# Designing a nanobody against a DUF2283 protein

The target is a small bacterial protein containing a DUF2283 domain. The nanobody's site spans several β-strands and neighboring loops, where acidic and basic side chains lie around a hydrophobic patch.

Target sequence: MQITYDREVDALYIRFLKATVTTREVAEGIAVDYAADGRVAGIEILDANKRLKDLEVLRHVVFEETGPDTSTPT

Starting nanobody: QVQLVESGGGSVQAGGSLRLSCAASGNTDSIKAMGWFRQGPGKEREGVASINRGDGVMYYTDSVKGRFTISQDNAKNTIYLQMNSLKPEDTAMYFCAGGKNGHFFLTRTTGIDYWGRGTQVTVSS

The two are predicted to dock like this:
Amino acid sequence: MQITYDREVDALYIRFLKATVTTREVAEGIAVDYAADGRVAGIEILDANKRLKDLEVLRHVVFEETGPDTSTPT
Amino acid sequence: QVQLVESGGGSVQAGGSLRLSCAASGNTDSIKAMGWFRQGPGKEREGVASINRGDGVMYYTDSVKGRFTISQDNAKNTIYLQMNSLKPEDTAMYFCAGGKNGHFFLTRTTGIDYWGRGTQVTVSS
Repeated sequence: MQITYDREVDALYIRFLKATVTTREVAEGIAVDYAADGRVAGIEILDANKRLKDLEVLRHVVFEETGPDTSTPT
Repeated sequence: QVQLVESGGGSVQAGGSLRLSCAASGNTDSIKAMGWFRQGPGKEREGVASINRGDGVMYYTDSVKGRFTISQDNAKNTIYLQMNSLKPEDTAMYFCAGGKNGHFFLTRTTGIDYWGRGTQVTVSS
């Protein structure tokens, strides 16, 4: 997973999959990139300061698995 | 010092095909992504397709999915747009775009560093 923030454009880009995509704006300033099989390959957030309010969240990322757990996180 | 020159526009009947070309010249090493935008009558300029010149990843808007294909020839600093199954709503001035970043967004024109003069595509019903 790759996360990039472009300060010049004020745009956040999250890429899950490197593939040819179709981009669809699903809400004002928020687009989803779909792979050919319909899986989500990326998320684009434009005007990110306006939409996310505090971009410091990008400097602290926590990944947690919740719900019924079949493996133990380390 | 970057110049983008489009060609291949014209008039075609609905269902027809056209192939656009955009040749880049000048300081082409500064261009990391290239793509196509279009502007229809009374509308804002909108993204159509783009390609990252380094990794070859291609982006399309939903309205052209399956009908348009972007491609590149990096030896010639040229991108192409193959437009098939053309519809009257595809009528627009098509602009070549270039960016210094490896990705520019099709939903906005901010972040585009270079523009061509455009080539007209007219699709009659």

All structures and binding effects here are computed predictions, and none is a laboratory measurement. Residues are numbered sequentially along each chain, without an antibody numbering scheme.

At the start, the nanobody's M58 and Y60 form backbone hydrogen bonds with the target strand containing V21 and T23, while CDR3 covers the area around target Y13 and L46. Each variant is made from the incumbent, the best design so far, and compared with it. Swaps carry forward only when a variant becomes the incumbent.

## CDR2 and CDR3 across the site

What happens when D55V in CDR2 is combined with F105T in CDR3?

Result: The pair is predicted to diminish binding. In the incumbent, D55 forms a salt bridge with target R15, and F105 rests against target A11, Y13, E44 and L46. The variant cannot be placed reliably, and the effects of its swaps cannot be separated.

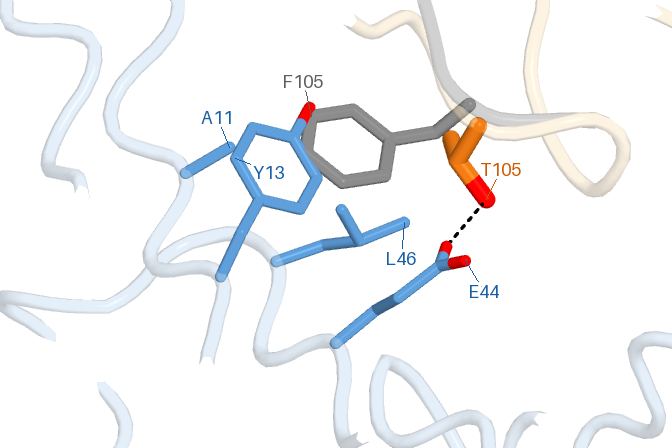
F105T beside target A11, Y13, E44 and L46, with the old side chain gray, the new one orange and target residues blue. Throughout, dashed lines are the polar contacts of just the one model drawn; some don't hold up in repeat predictions, and the text doesn't count them.

What does M58L do in CDR2?

Result: Predicted binding is about the same. Leucine, like methionine, lies against target T20 and keeps the hydrogen bond to target V21, which is made through the backbone.

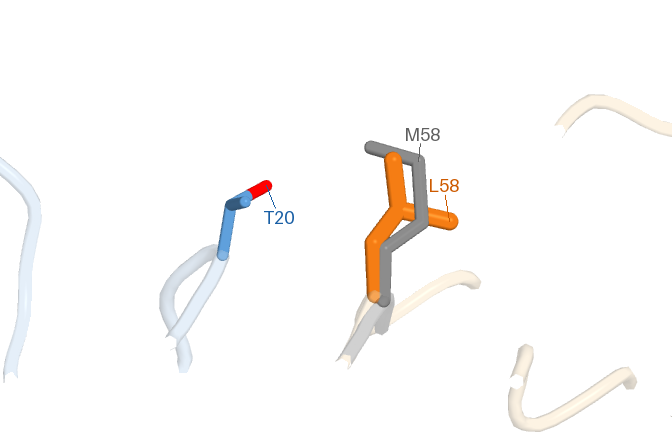
M58L next to target T20.

How do R108K and G111R fare in CDR3?

Result: Together they are predicted to diminish binding. R108 pairs with target E25 and leans on L46, whereas K108 finds no lasting partner. R111 adds a salt bridge to target E8 and presses on V9, which glycine only grazes, but these gains apparently fail to offset the loss.

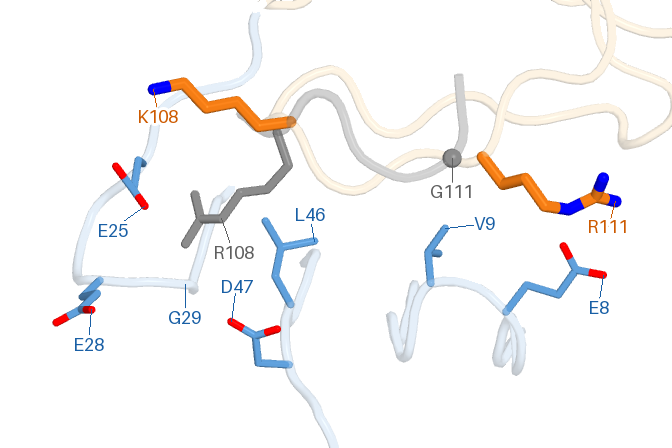
R108K and G111R with target residues including E8, V9, E25 and L46.

What about D55A alone?

Result: This swap is predicted to diminish binding sharply. Alanine removes the carboxylate that pairs with target R15, and no dependable bound arrangement emerges. The salt bridge may help anchor the starting design.

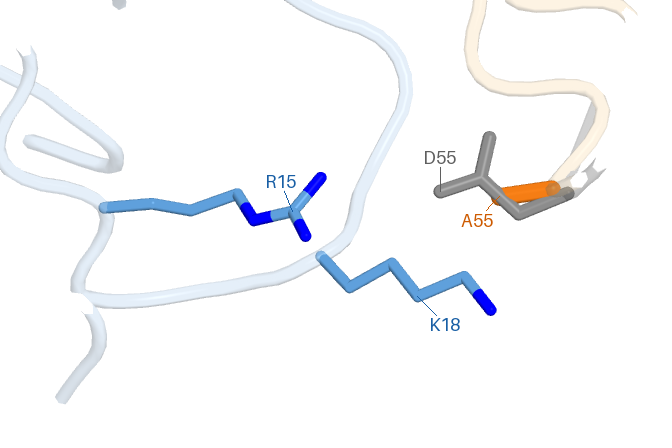
D55A laid onto the earlier design's pose, near target R15 and K18.

How does F105I compare with the incumbent?

Result: It is predicted to diminish binding, and the nanobody's placement becomes uncertain. Isoleucine is still hydrophobic, but its short, branched shape probably cannot cover target A11, Y13, E44 and L46 as a flat ring does.

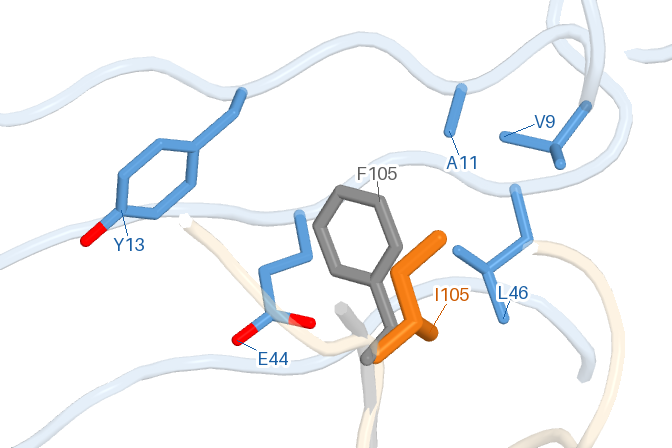
F105I among target V9, A11, Y13, E44 and L46.

What follows from D55Y?

Result: Tyrosine is predicted to diminish binding. A bulky neutral ring replaces the charged partner of target R15, and the modelled complex is too uncertain to show what the ring touches.

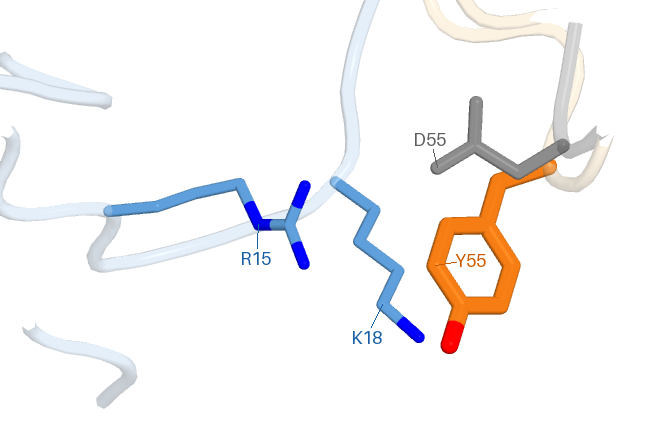
D55Y near target R15 and K18.

And what of D55Q?

Result: Glutamine is also predicted to diminish binding. It hydrogen-bonds to target R15 and lies against K18, yet a neutral amide seems a poor substitute for a negative charge beside these basic residues.

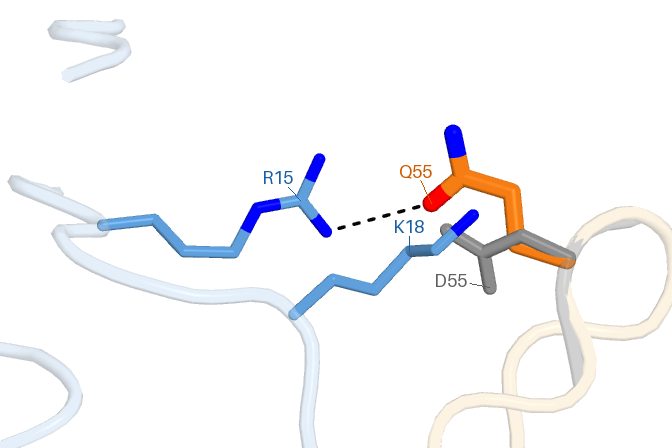
D55Q with target R15 and K18.

## CDR3 and the target's strands

What is the effect of T107L?

Result: The swap is predicted to boost binding, and this variant becomes the incumbent. T107 sits against target E25, while L107 only brushes target T23, so the contacts do not explain the gain.

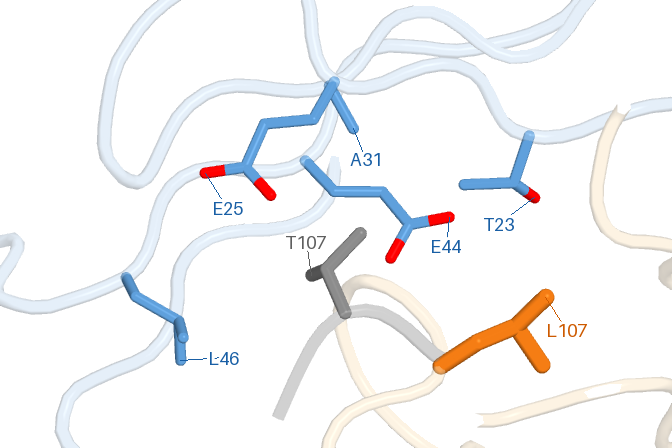
T107L amid target T23, E25, A31, E44 and L46.

What if its neighbors change, with L106R and R108F?

Result: The combination is predicted to diminish binding greatly. In the incumbent, L106 grazes target T23 and R108 rests on target L46. The variant has no trustworthy placement. Moving the positive charge along the loop may disturb its fit, but either swap could be responsible.

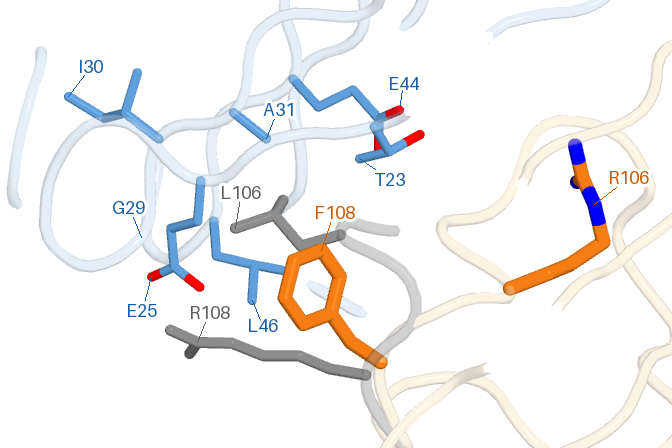
L106R and R108F laid onto the earlier design's pose, near target T23, E25, E44 and L46.

How do H103K and L107R perform together?

Result: They are predicted to boost binding, and both enter the incumbent. H103 touches target Y13 and hydrogen-bonds to E44. K103 keeps the Y13 contact and forms salt bridges with target D33 and E44, while R107 trades leucine's faint touch on target T23 for a salt bridge with E25.

Positive side chains plausibly suit this acidic surface, though the variant does not isolate either swap. Elsewhere, nanobody D62 and T110 gain packing against target R24 and E8, respectively. The gain comes despite D55 losing its bridge to target R15 and Y59 its hydrogen bond to target Y13.

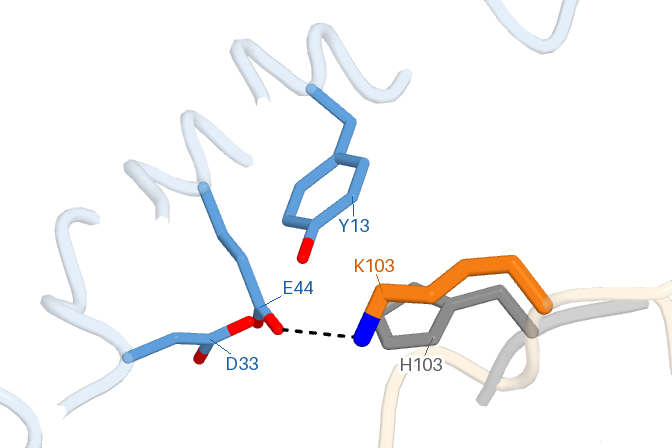
H103K beside target Y13, D33 and E44.

What does F105M do in this setting?

Result: Methionine is predicted to diminish binding steeply. It still reaches target A11, Y13, E44 and L46, but loses V9. The new packing by nanobody D62 and T110 also disappears, although D55 regains target R15. A flexible chain may hold the loop less firmly than a rigid ring, even while touching many of the same residues.

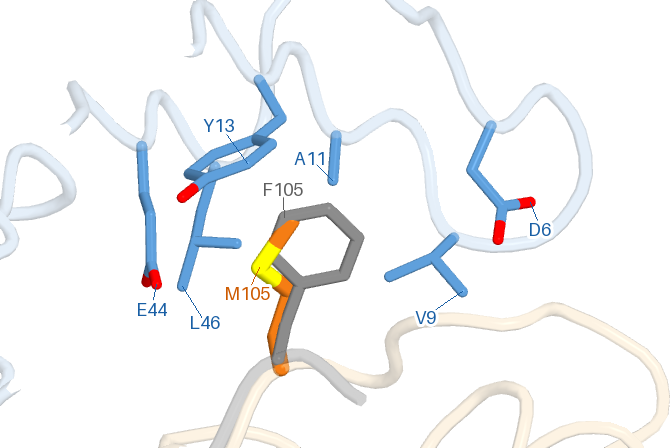
F105M among target D6, V9, A11, Y13, E44 and L46.

## CDR2 along the paired strand

What comes of V57I?

Result: Predicted binding barely moves. Both side chains lean on target K18, and the extra carbon finds no new partner.

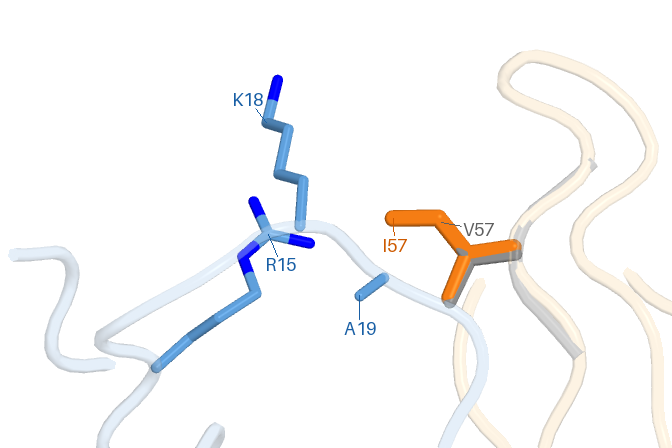
V57I near target R15, K18 and A19.

How does Y59Q fare?

Result: Glutamine is predicted to boost binding and is carried forward. It preserves tyrosine's contact with target V21 and adds hydrogen bonds to target T23 and E44. Its flexible amide can both donate and accept hydrogen bonds, which probably lets it engage groups that the tyrosine misses.

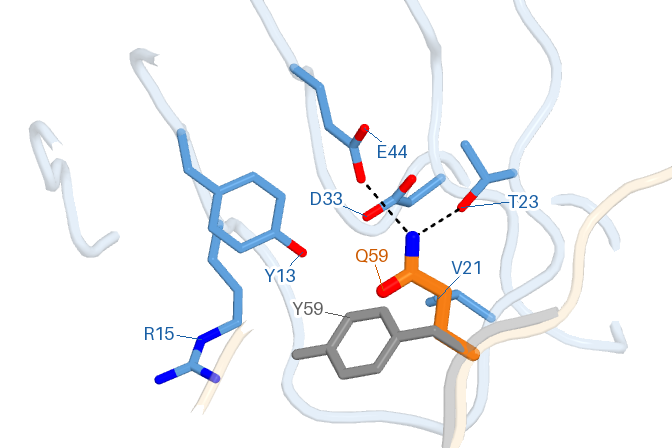
Y59Q with target residues including V21, T23 and E44.

## Around target Y13, K18 and D6

What happens with F105Y?

Result: Predicted binding is essentially unchanged, so F105 stays. Tyrosine loses the contact with target D6 but still covers V9, A11, Y13, E44 and L46. This supports the idea that the aromatic ring is what matters here.

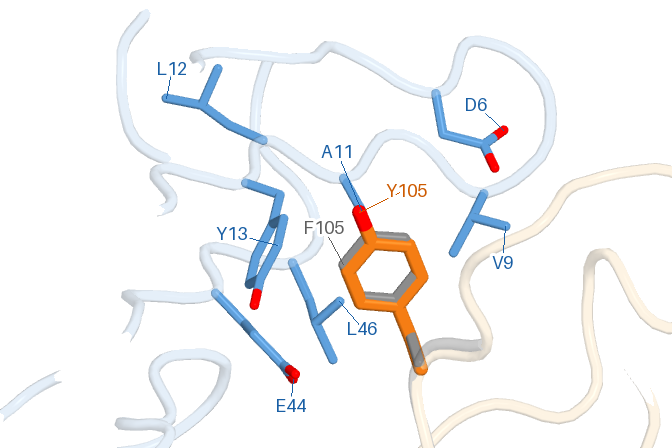
F105Y among target D6, V9, A11, Y13, E44 and L46.

What does K103F do?

Result: It is predicted to diminish binding. Phenylalanine keeps contact with target Y13 but gives up the salt bridges to D33 and E44. Nanobody R107 gains packing against target E25 without making up the difference, which suggests that lysine's charge contributes in its own right.

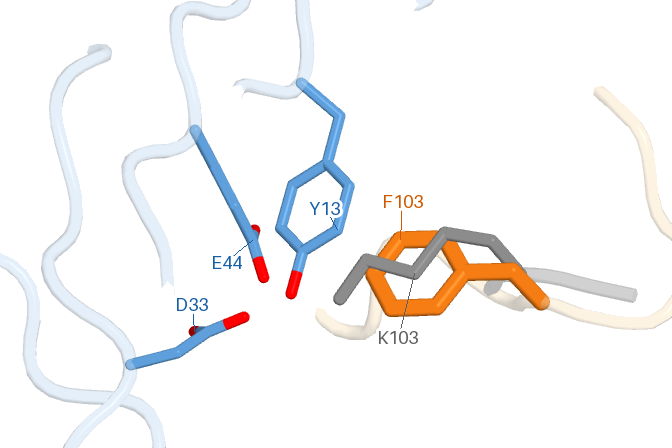
K103F beside target Y13, D33 and E44.

How does V57I behave with Q59 present?

Result: Modelled binding again holds level, and V57 remains. Either residue rests against target K18, just as before.

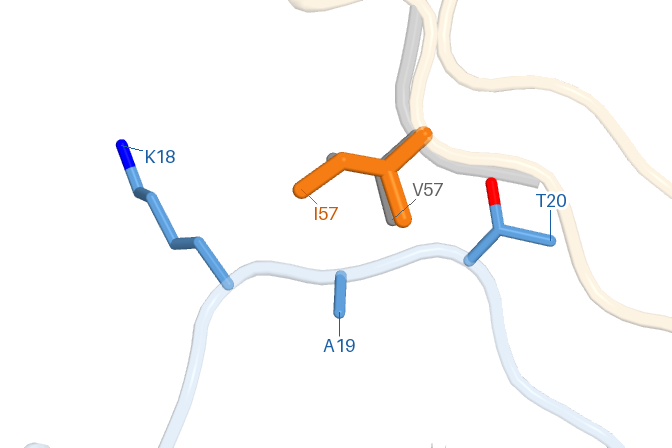
V57I near target K18, A19 and T20.

What about N101S in CDR3?

Result: The variant is predicted to bind about as well as the incumbent. N101 hydrogen-bonds to target D6, which serine scarcely reaches, and nanobody R107 picks up contact with target E25. The hydrogen bond may be worth little, or the new contact may compensate.

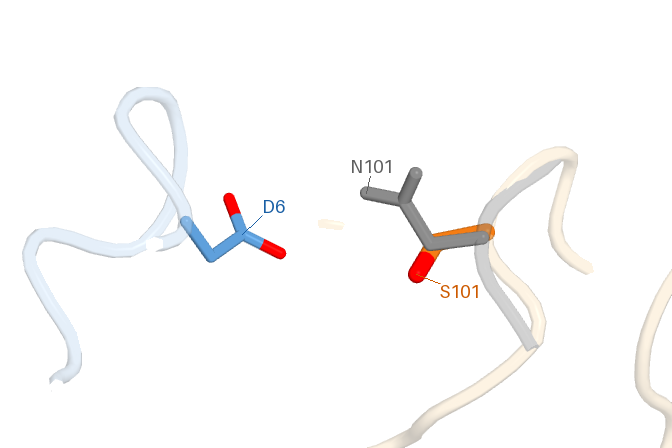
N101S next to target D6.

What happens when K103F is paired with F105S?

Result: These swaps are predicted to diminish binding severely. F103 touches target Y13 and E44 without lysine's salt bridges, and S105 only skims target E44 and L46. Nanobody R107 now contacts target A31, E44 and L46, while T110 loses target E8 and V9. The drop exceeds that of K103F alone, pointing to an added cost for removing the ring at 105.

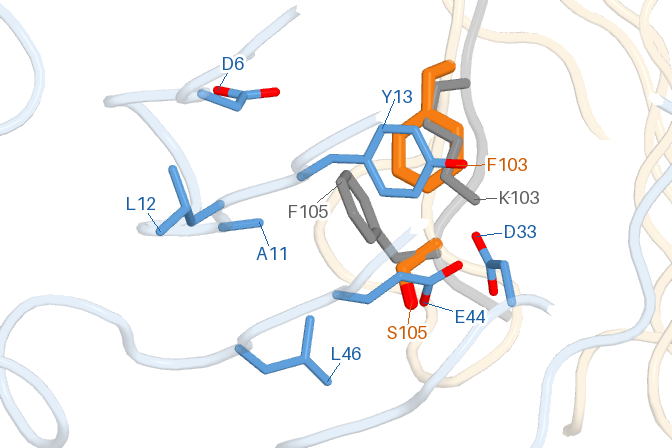
K103F and F105S with target residues including A11, Y13, D33, E44 and L46.

## The whole interface

The best design overall carries Y59Q, H103K and T107R, the last reached by way of leucine. Together they are predicted to boost binding greatly over the starting nanobody.

Final sequence: QVQLVESGGGSVQAGGSLRLSCAASGNTDSIKAMGWFRQGPGKEREGVASINRGDGVMQYTDSVKGRFTISQDNAKNTIYLQMNSLKPEDTAMYFCAGGKNGKFFLRRTTGIDYWGRGTQVTVSS

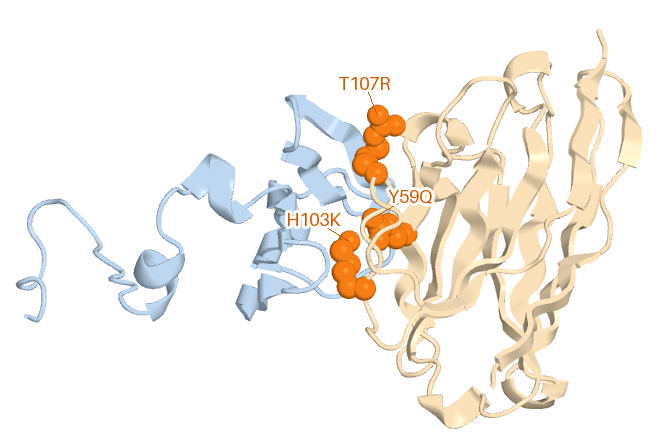
The final complex, with the target pale blue, the nanobody pale orange and side chains that differ from the start as orange spheres.

What does this target want from a binder?

The predictions favor an aromatic ring at nanobody position 105, either phenylalanine or tyrosine, over target V9, A11, Y13, E44 and L46. Nearby they favor lysine at 103 to pair with target D33 and E44, and glutamine at 59 to hydrogen-bond with target T23 and E44. Nanobody positions 58 and 60 supply backbone pairing with the target strand.

Aspartate is preferred at 55, where it ends up paired with target K18 in place of R15, although alternatives are tested only in the starting design. R108, which finally touches target V9 and L46 and bridges to D47, looks worth keeping, but it is never swapped alone. The case for R107 is less clear, since it arrives with K103 and has no steady contact in the final complex.

The modest swaps V57I, M58L and N101S are tolerated without predicted benefit. The predictions argue against neutralizing position 55, removing the positive charge at 103, or replacing the ring at 105 with a small, branched or flexible side chain.